Target: perlucin-like protein from Neoheterodontei, possibly a single domain of it.

Target sequence: MFGVLVLLSLTGFGYSACPQGWQSDYGHCYQFNTSNRKTWTDAATACRYEDVRAHLVYIDSAEEDLYIVSKLKPLVDTGQSSDKLTSVWIGGEDPVEGAWQWYGTGDPIVEYTNWYPGQPDSGSGDHDEDCVCLVGNHNYLWQDHRCTEPMFYVCDME

Starting binder, a 64-residue minibinder: RLRLADFSDVRVEFRREVRDGRVTYYAALYARRDGELYLIDRVETTNPDFGERRYRIFERLAAR

All structures and binding effects below were computed, and none was tested by experiment.

## Design 1: Arg32Glu

In the Arg32Glu variant, the binder's predicted hold on the target was essentially unchanged. Arg32, in the second strand, had only grazed target Leu5, and glutamate made no consistent contact. The position was probably too peripheral for a charge reversal to matter. The starting binder remained the incumbent.

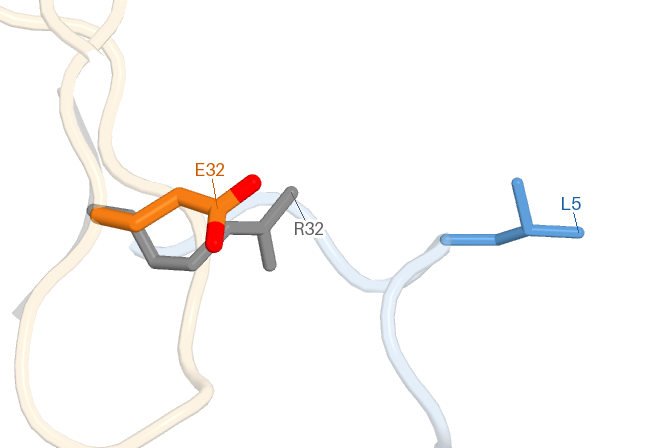
Arg32Glu near target Leu5, with the old side chain in gray, the new one in orange and target residues in blue. Throughout, dashed lines are the polar contacts of just the one model drawn; only those that persist from model to model count as bonds in the text.

## Design 2: Asp41Lys

Against the incumbent, the Asp41Lys variant lost on predicted affinity. Asp41, in the third strand, had rested against target Arg48 and formed a salt bridge with it. The variant could not be placed reliably on the target. Lysine presumably turned an attraction into a repulsion between positive charges, and Asp41 was retained.

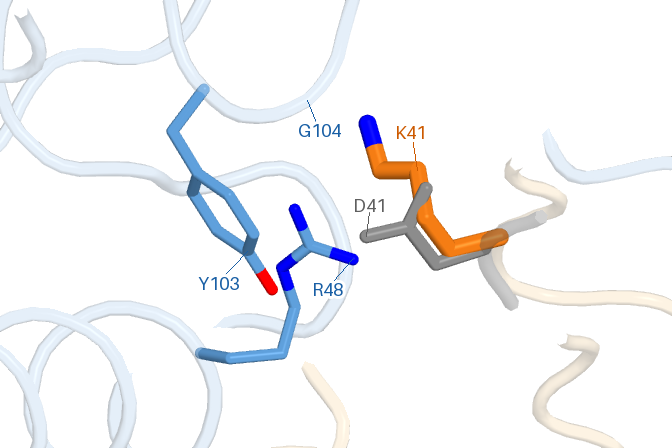
Asp41Lys laid onto the earlier design's pose, with target Arg48, Tyr103 and Gly104.

## Design 3: Arg1His + Asp49Lys

Applied to this binder, Arg1His + Asp49Lys was predicted to benefit binding. At the N-terminus, His1 kept the arginine's contact with target Pro19 but lost its hydrogen bond to the Gln20 backbone and its salt bridge with Glu50. Binder Arg3 paired with Glu50 instead. In the helix, Asp49 had skimmed target His127, and Lys49 lightly touched both His127 and Pro95. Binder Arg54 traded its salt bridge with target Glu93 and its packing against Tyr103 for a hydrogen bond to the Tyr103 backbone.

Lysine may have suited the acidic target surface around Asp128, but neither substitution could be credited alone. The pair became the incumbent.

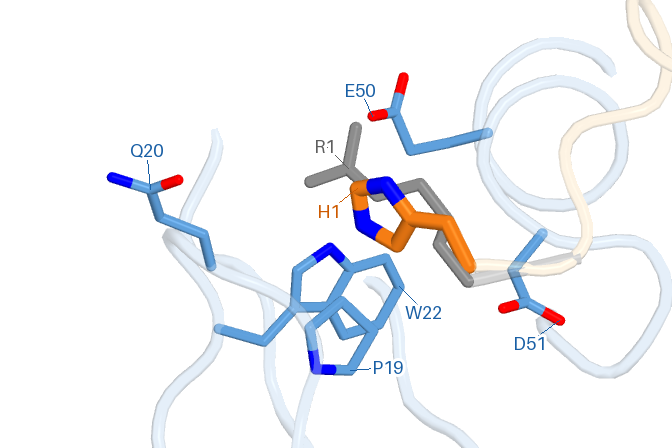
Arg1His with target Pro19, Gln20, Trp22, Glu50 and Asp51.

## Design 4: Leu4Ile + Lys49Asn

Evaluated Leu4Ile + Lys49Asn; the computed verdict was detrimental. Leu4, in the N-terminal loop, had lain against target Tyr49 and Val52 and made a backbone-to-backbone hydrogen bond with Tyr49. Ile4 kept only the Val52 contact. Asn49 gained a hydrogen bond to target Asp128, while the bridge between binder Arg3 and target Glu50 disappeared. Isoleucine branches close to the backbone and may have disturbed the loop's fit, although the asparagine could also have contributed. Neither was kept.

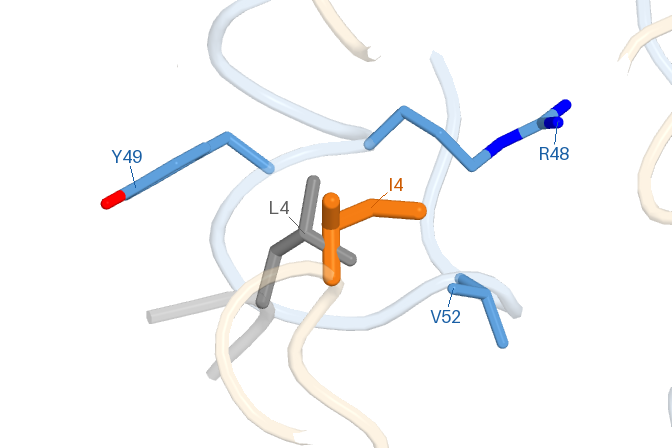
Leu4Ile with target Arg48, Tyr49 and Val52.

## Design 5: Ala5Ile + Leu37Ile

Relative to the incumbent, Ala5Ile + Leu37Ile did not appreciably alter the modeled association. Loop residue 5 only brushed target Tyr49 with either side chain. In the third strand, Ile37 preserved the leucine's contact with target Leu7 and its backbone hydrogen bond to Leu8, but lost the one to Val6. These hydrophobic exchanges apparently left the fit much as it was, and the incumbent stood.

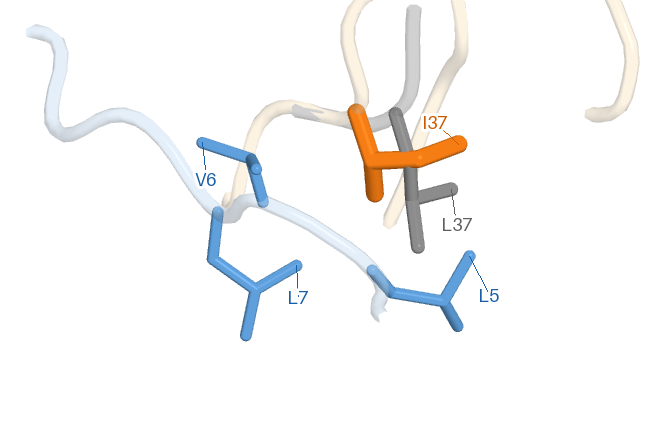
Leu37Ile with target Leu5, Val6 and Leu7.

## Design 6: Leu39Phe + Arg53Glu

In the Leu39Phe + Arg53Glu variant, the predicted hold on the target was much weaker. Leu39, in the third strand, had made glancing contact with target Leu7, Leu8 and Leu10. Arg53, in the helix, had lain against target Trp40 and formed a salt bridge with Glu93. No dependable binding pose emerged for the variant. Placing a carboxylate beside Glu93 was the likelier cause, though the bulkier Phe39 was not tested separately. Both were discarded.

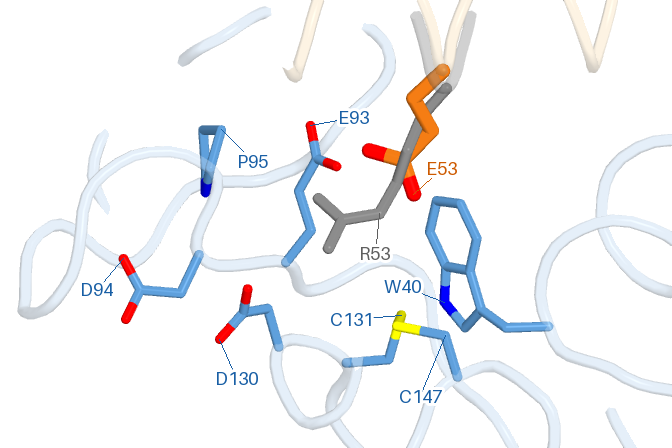
Arg53Glu laid onto the earlier design's pose, with target residues including Trp40, Glu93 and Asp130.

## Design 7: Tyr38Asp

Against the incumbent, the Tyr38Asp variant lost heavily on predicted affinity. Tyr38, in the third strand, had contacted target Leu8 and Phe13, and with aspartate the binder's placement became uncertain. Aspartate is charged and a poor strand former, so it may have been ill suited both to the binder's sheet and to these nonpolar neighbors. It was not adopted.

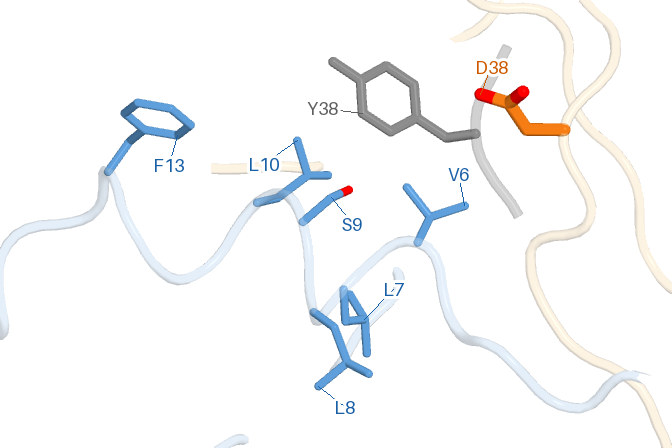
Tyr38Asp with target Val6 through Leu10 and Phe13.

## Design 8: Arg60Tyr

Applied to the incumbent, Arg60Tyr was predicted to be strongly detrimental. Arg60, late in the helix, had leaned on target Thr41 and formed a salt bridge with Asp42. The tyrosine variant gave no trustworthy arrangement of the complex. A neutral, rigid ring could not supply that ion pair, which probably helped anchor the helix. Arg60 stayed.

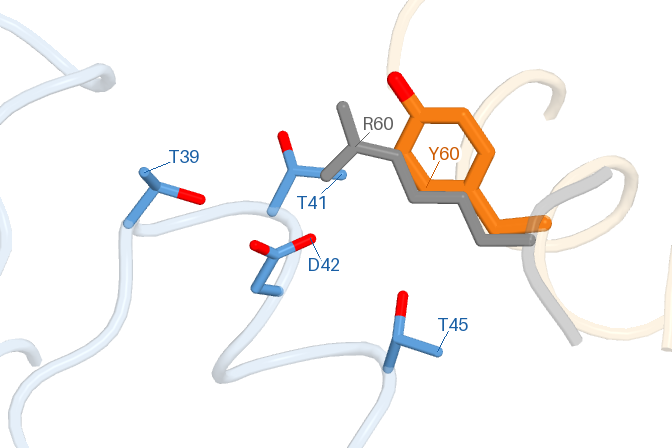
Arg60Tyr with target Thr39, Thr41, Asp42 and Thr45.

## Design 9: Arg64Met

Evaluated Arg64Met; the computed verdict was beneficial. The binder's C-terminal residue lay against target Tyr49 both before and after, so the contacts alone did not explain the gain. Methionine's flexible, uncharged side chain may simply have been a better partner for the aromatic ring. This design became the incumbent, carrying His1, Lys49 and Met64.

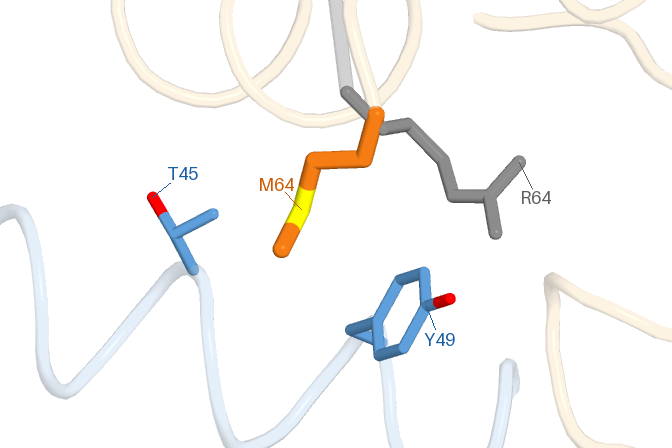
Arg64Met with target Thr45 and Tyr49.

## Design 10: Arg32Glu

Relative to the new incumbent, Arg32Glu left the modeled association about the same. Here the arginine had no persistent target contact, and glutamate just reached target Leu5. As in design 1, this strand position seemed to contribute little with either charge. Arg32 was left in place.

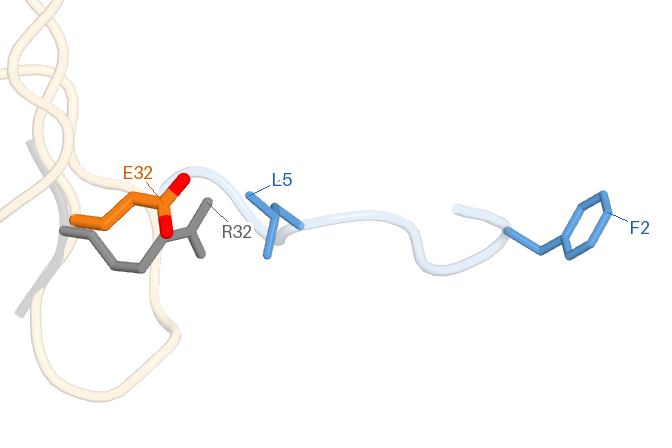
Arg32Glu with target Phe2 and Leu5.

## Design 11: Leu4Tyr + Met64Glu

In the Leu4Tyr + Met64Glu variant, the predicted hold was far weaker. Tyr4 still met target Tyr49 and Val52 but, like Ile4 earlier, lacked the backbone hydrogen bond to Tyr49. Glu64 remained against that same target tyrosine, now bringing a negative charge. Binder Asp41 also lost its packing against target Arg48. The larger ring may have displaced the loop, or glutamate may have been a poor replacement for nonpolar methionine. The effects could not be separated, and both substitutions were dropped.

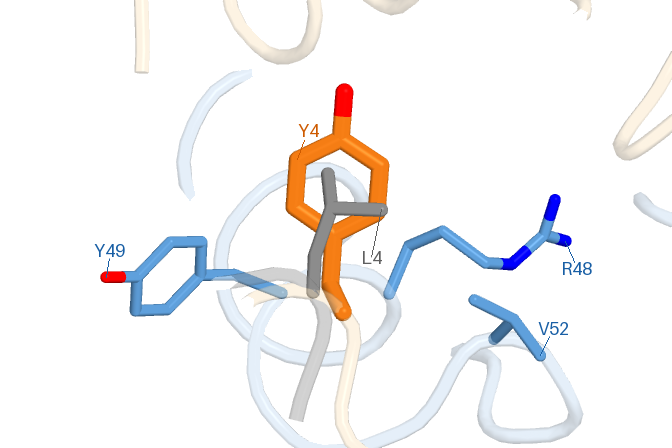
Leu4Tyr with target Arg48, Tyr49 and Val52.

## Design 12: Glu13Gln + Arg54Glu

Against the incumbent, Glu13Gln + Arg54Glu lost on predicted affinity. Binder position 13, in the first strand, stayed clear of the target in both forms. Arg54, in the helix, had hydrogen-bonded to the backbone of target Tyr103 and touched Gly104. Glu54 lay against Tyr103 without that bond and sat near the like-charged target Glu93. Binder Phe50 also came away from target Glu93, Pro95 and Gln101. Repulsion at position 54 was the more plausible explanation, though it was not isolated. The incumbent was retained.

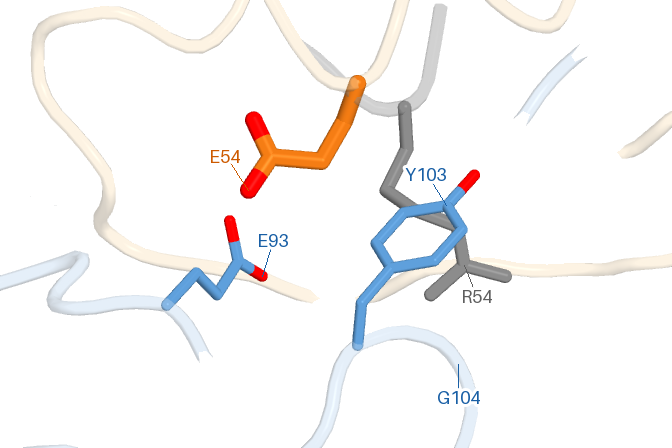
Arg54Glu with target Glu93, Tyr103 and Gly104.

## Design 13: Phe50Leu

Applied to the incumbent, Phe50Leu was predicted to be roughly neutral. Phe50, early in the helix, had spread across target Glu93, Pro95, Gln101 and Tyr103, whereas leucine reached only Pro95. Binder Arg54 exchanged its hydrogen bond to the Tyr103 backbone for a salt bridge with Glu93, which may have offset the smaller footprint. The aromatic ring did not appear essential, but with no gain Phe50 was kept.

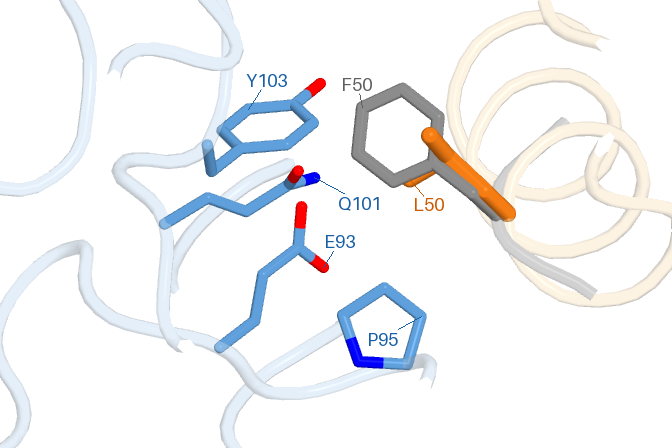
Phe50Leu with target Glu93, Pro95, Gln101 and Tyr103.

## Design 14: Arg53Lys + Leu61Ala

Evaluated Arg53Lys + Leu61Ala; the computed verdict was severely detrimental. Both positions lay in the helix. Arg53 had rested on target Trp40 while bridging to Glu93 and Asp130, and Leu61 had nestled against target Thr45, Arg48 and Tyr49. The variant could not be positioned with confidence. Lysine kept the charge but lacked arginine's broad, flat guanidinium group, and alanine removed most of a hydrophobic side chain. Either could have been responsible, and neither was carried forward.

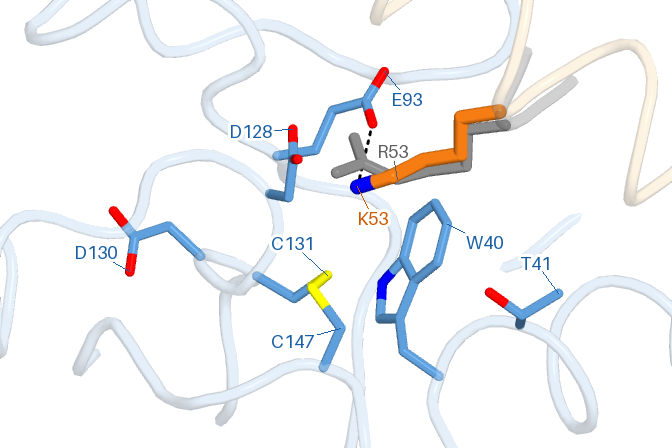
Arg53Lys with target residues including Trp40, Glu93 and Asp130.

## Design 15: Ile40Phe

Relative to the incumbent, Ile40Phe greatly weakened the modeled association. Ile40, in the third strand, had contacted target Leu10 and Val52, and phenylalanine kept only Val52. The binder's N-terminal loop also changed contacts: Leu4 lost its packing and backbone hydrogen bond with target Tyr49, and Leu2 left target Arg53. New contacts from binder His1 to target Asp51 and from binder Ala5 to Tyr49 did not compensate. The ring probably crowded the space around Val52 that position 40 shared with the loop. Ile40 was retained.

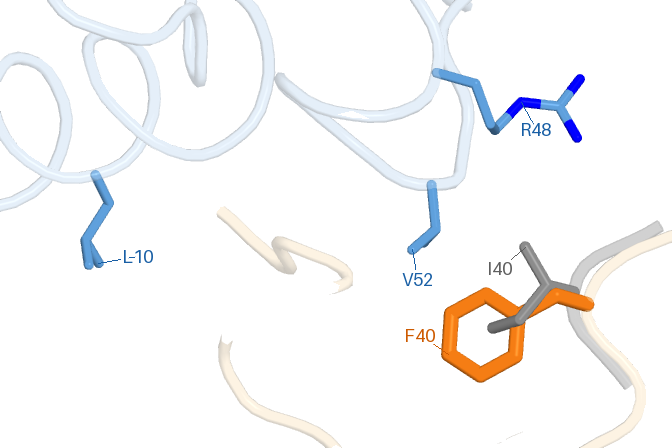
Ile40Phe with target Leu10, Arg48 and Val52.

## Design 16: Arg11Ile + Leu37Met

In the Arg11Ile + Leu37Met variant, the predicted hold was weaker. Binder position 11, in the first strand, had no lasting target contact before or after. Leu37 had only grazed target Phe2 and Val4 in this incumbent, while Met37 lay against Leu7 and made a backbone hydrogen bond with Leu8. Binder Phe50 lost contact with target Tyr103, and binder Asn47 gained a hydrogen bond to the Pro95 backbone. These changes did not clearly account for the decline. The pair was set aside.

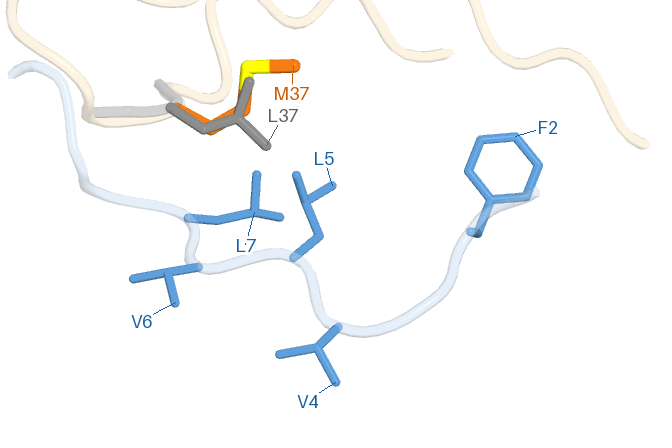
Leu37Met with target Phe2 and Val4 through Leu7.

## Design 17: Tyr38Val

Against the incumbent, the Tyr38Val variant won on predicted affinity. Tyr38 had touched target Phe13, whereas valine made no regular target contact and the pose shifted. Binder Phe50 left target Glu93 and Tyr103, settled against Val96 and Ala99, and gained a backbone hydrogen bond to Gln101. The benefit therefore seemed indirect. Unlike the aspartate of design 7, valine is nonpolar and favors strands, so it may have supported the sheet while letting the binder reseat. The substitution was kept.

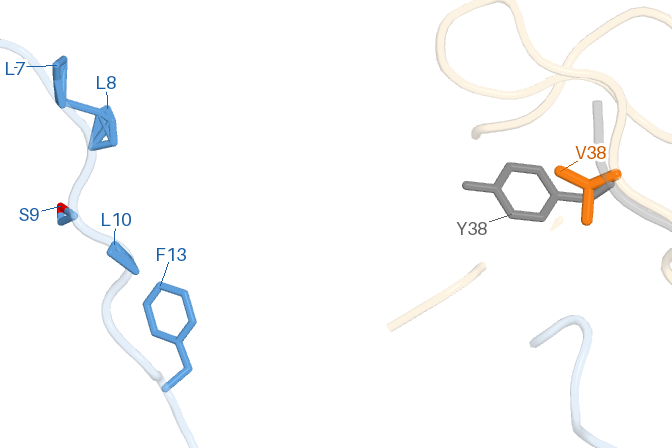
Tyr38Val with target Leu7 through Leu10 and Phe13.

## Final design

Design 17 was the best overall, combining Arg1His + Tyr38Val + Asp49Lys + Arg64Met. It was predicted to bind far better than the starting binder, and its interface was modeled with confidence.

Final sequence: HLRLADFSDVRVEFRREVRDGRVTYYAALYARRDGELVLIDRVETTNPKFGERRYRIFERLAAM

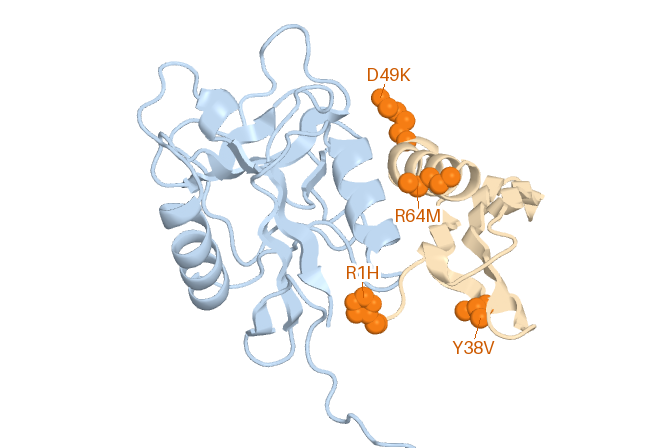
The final complex, with the target in pale blue, the binder in pale orange and the side chains that differ from the start as orange spheres.

## What the predictions favored

The predictions favored a binder helix with arginines facing the target's acidic and backbone groups: Arg53 at target Trp40 and Glu93, Arg54 at the Tyr103 and Gly104 backbone, and Arg60 at Asp42. On the binder's third strand, Asp41 supplied the opposite charge for target Arg48.

Nonpolar side chains carried much of the rest. Binder Leu2, Leu4, Phe7 and Ile40 gathered around target Val52, with the loop backbone hydrogen-bonded to target Tyr49, Asp51 and Val52. Binder Ile57, Leu61 and Met64 covered the target helix from Ala44 to Tyr49. Position 50 took phenylalanine or leucine against target Pro95, and position 38 did best with valine. The binder's starting contacts with target residues 5 to 13 were absent from the final interface.

The changes to avoid were charge reversal at binder position 41, tyrosine at 60, aspartate at 38 and an aromatic ring at 40. On the less certain evidence of paired substitutions, the predictions also disfavored replacing Leu4, Arg53 or Arg54, shrinking Leu61, or making position 64 acidic.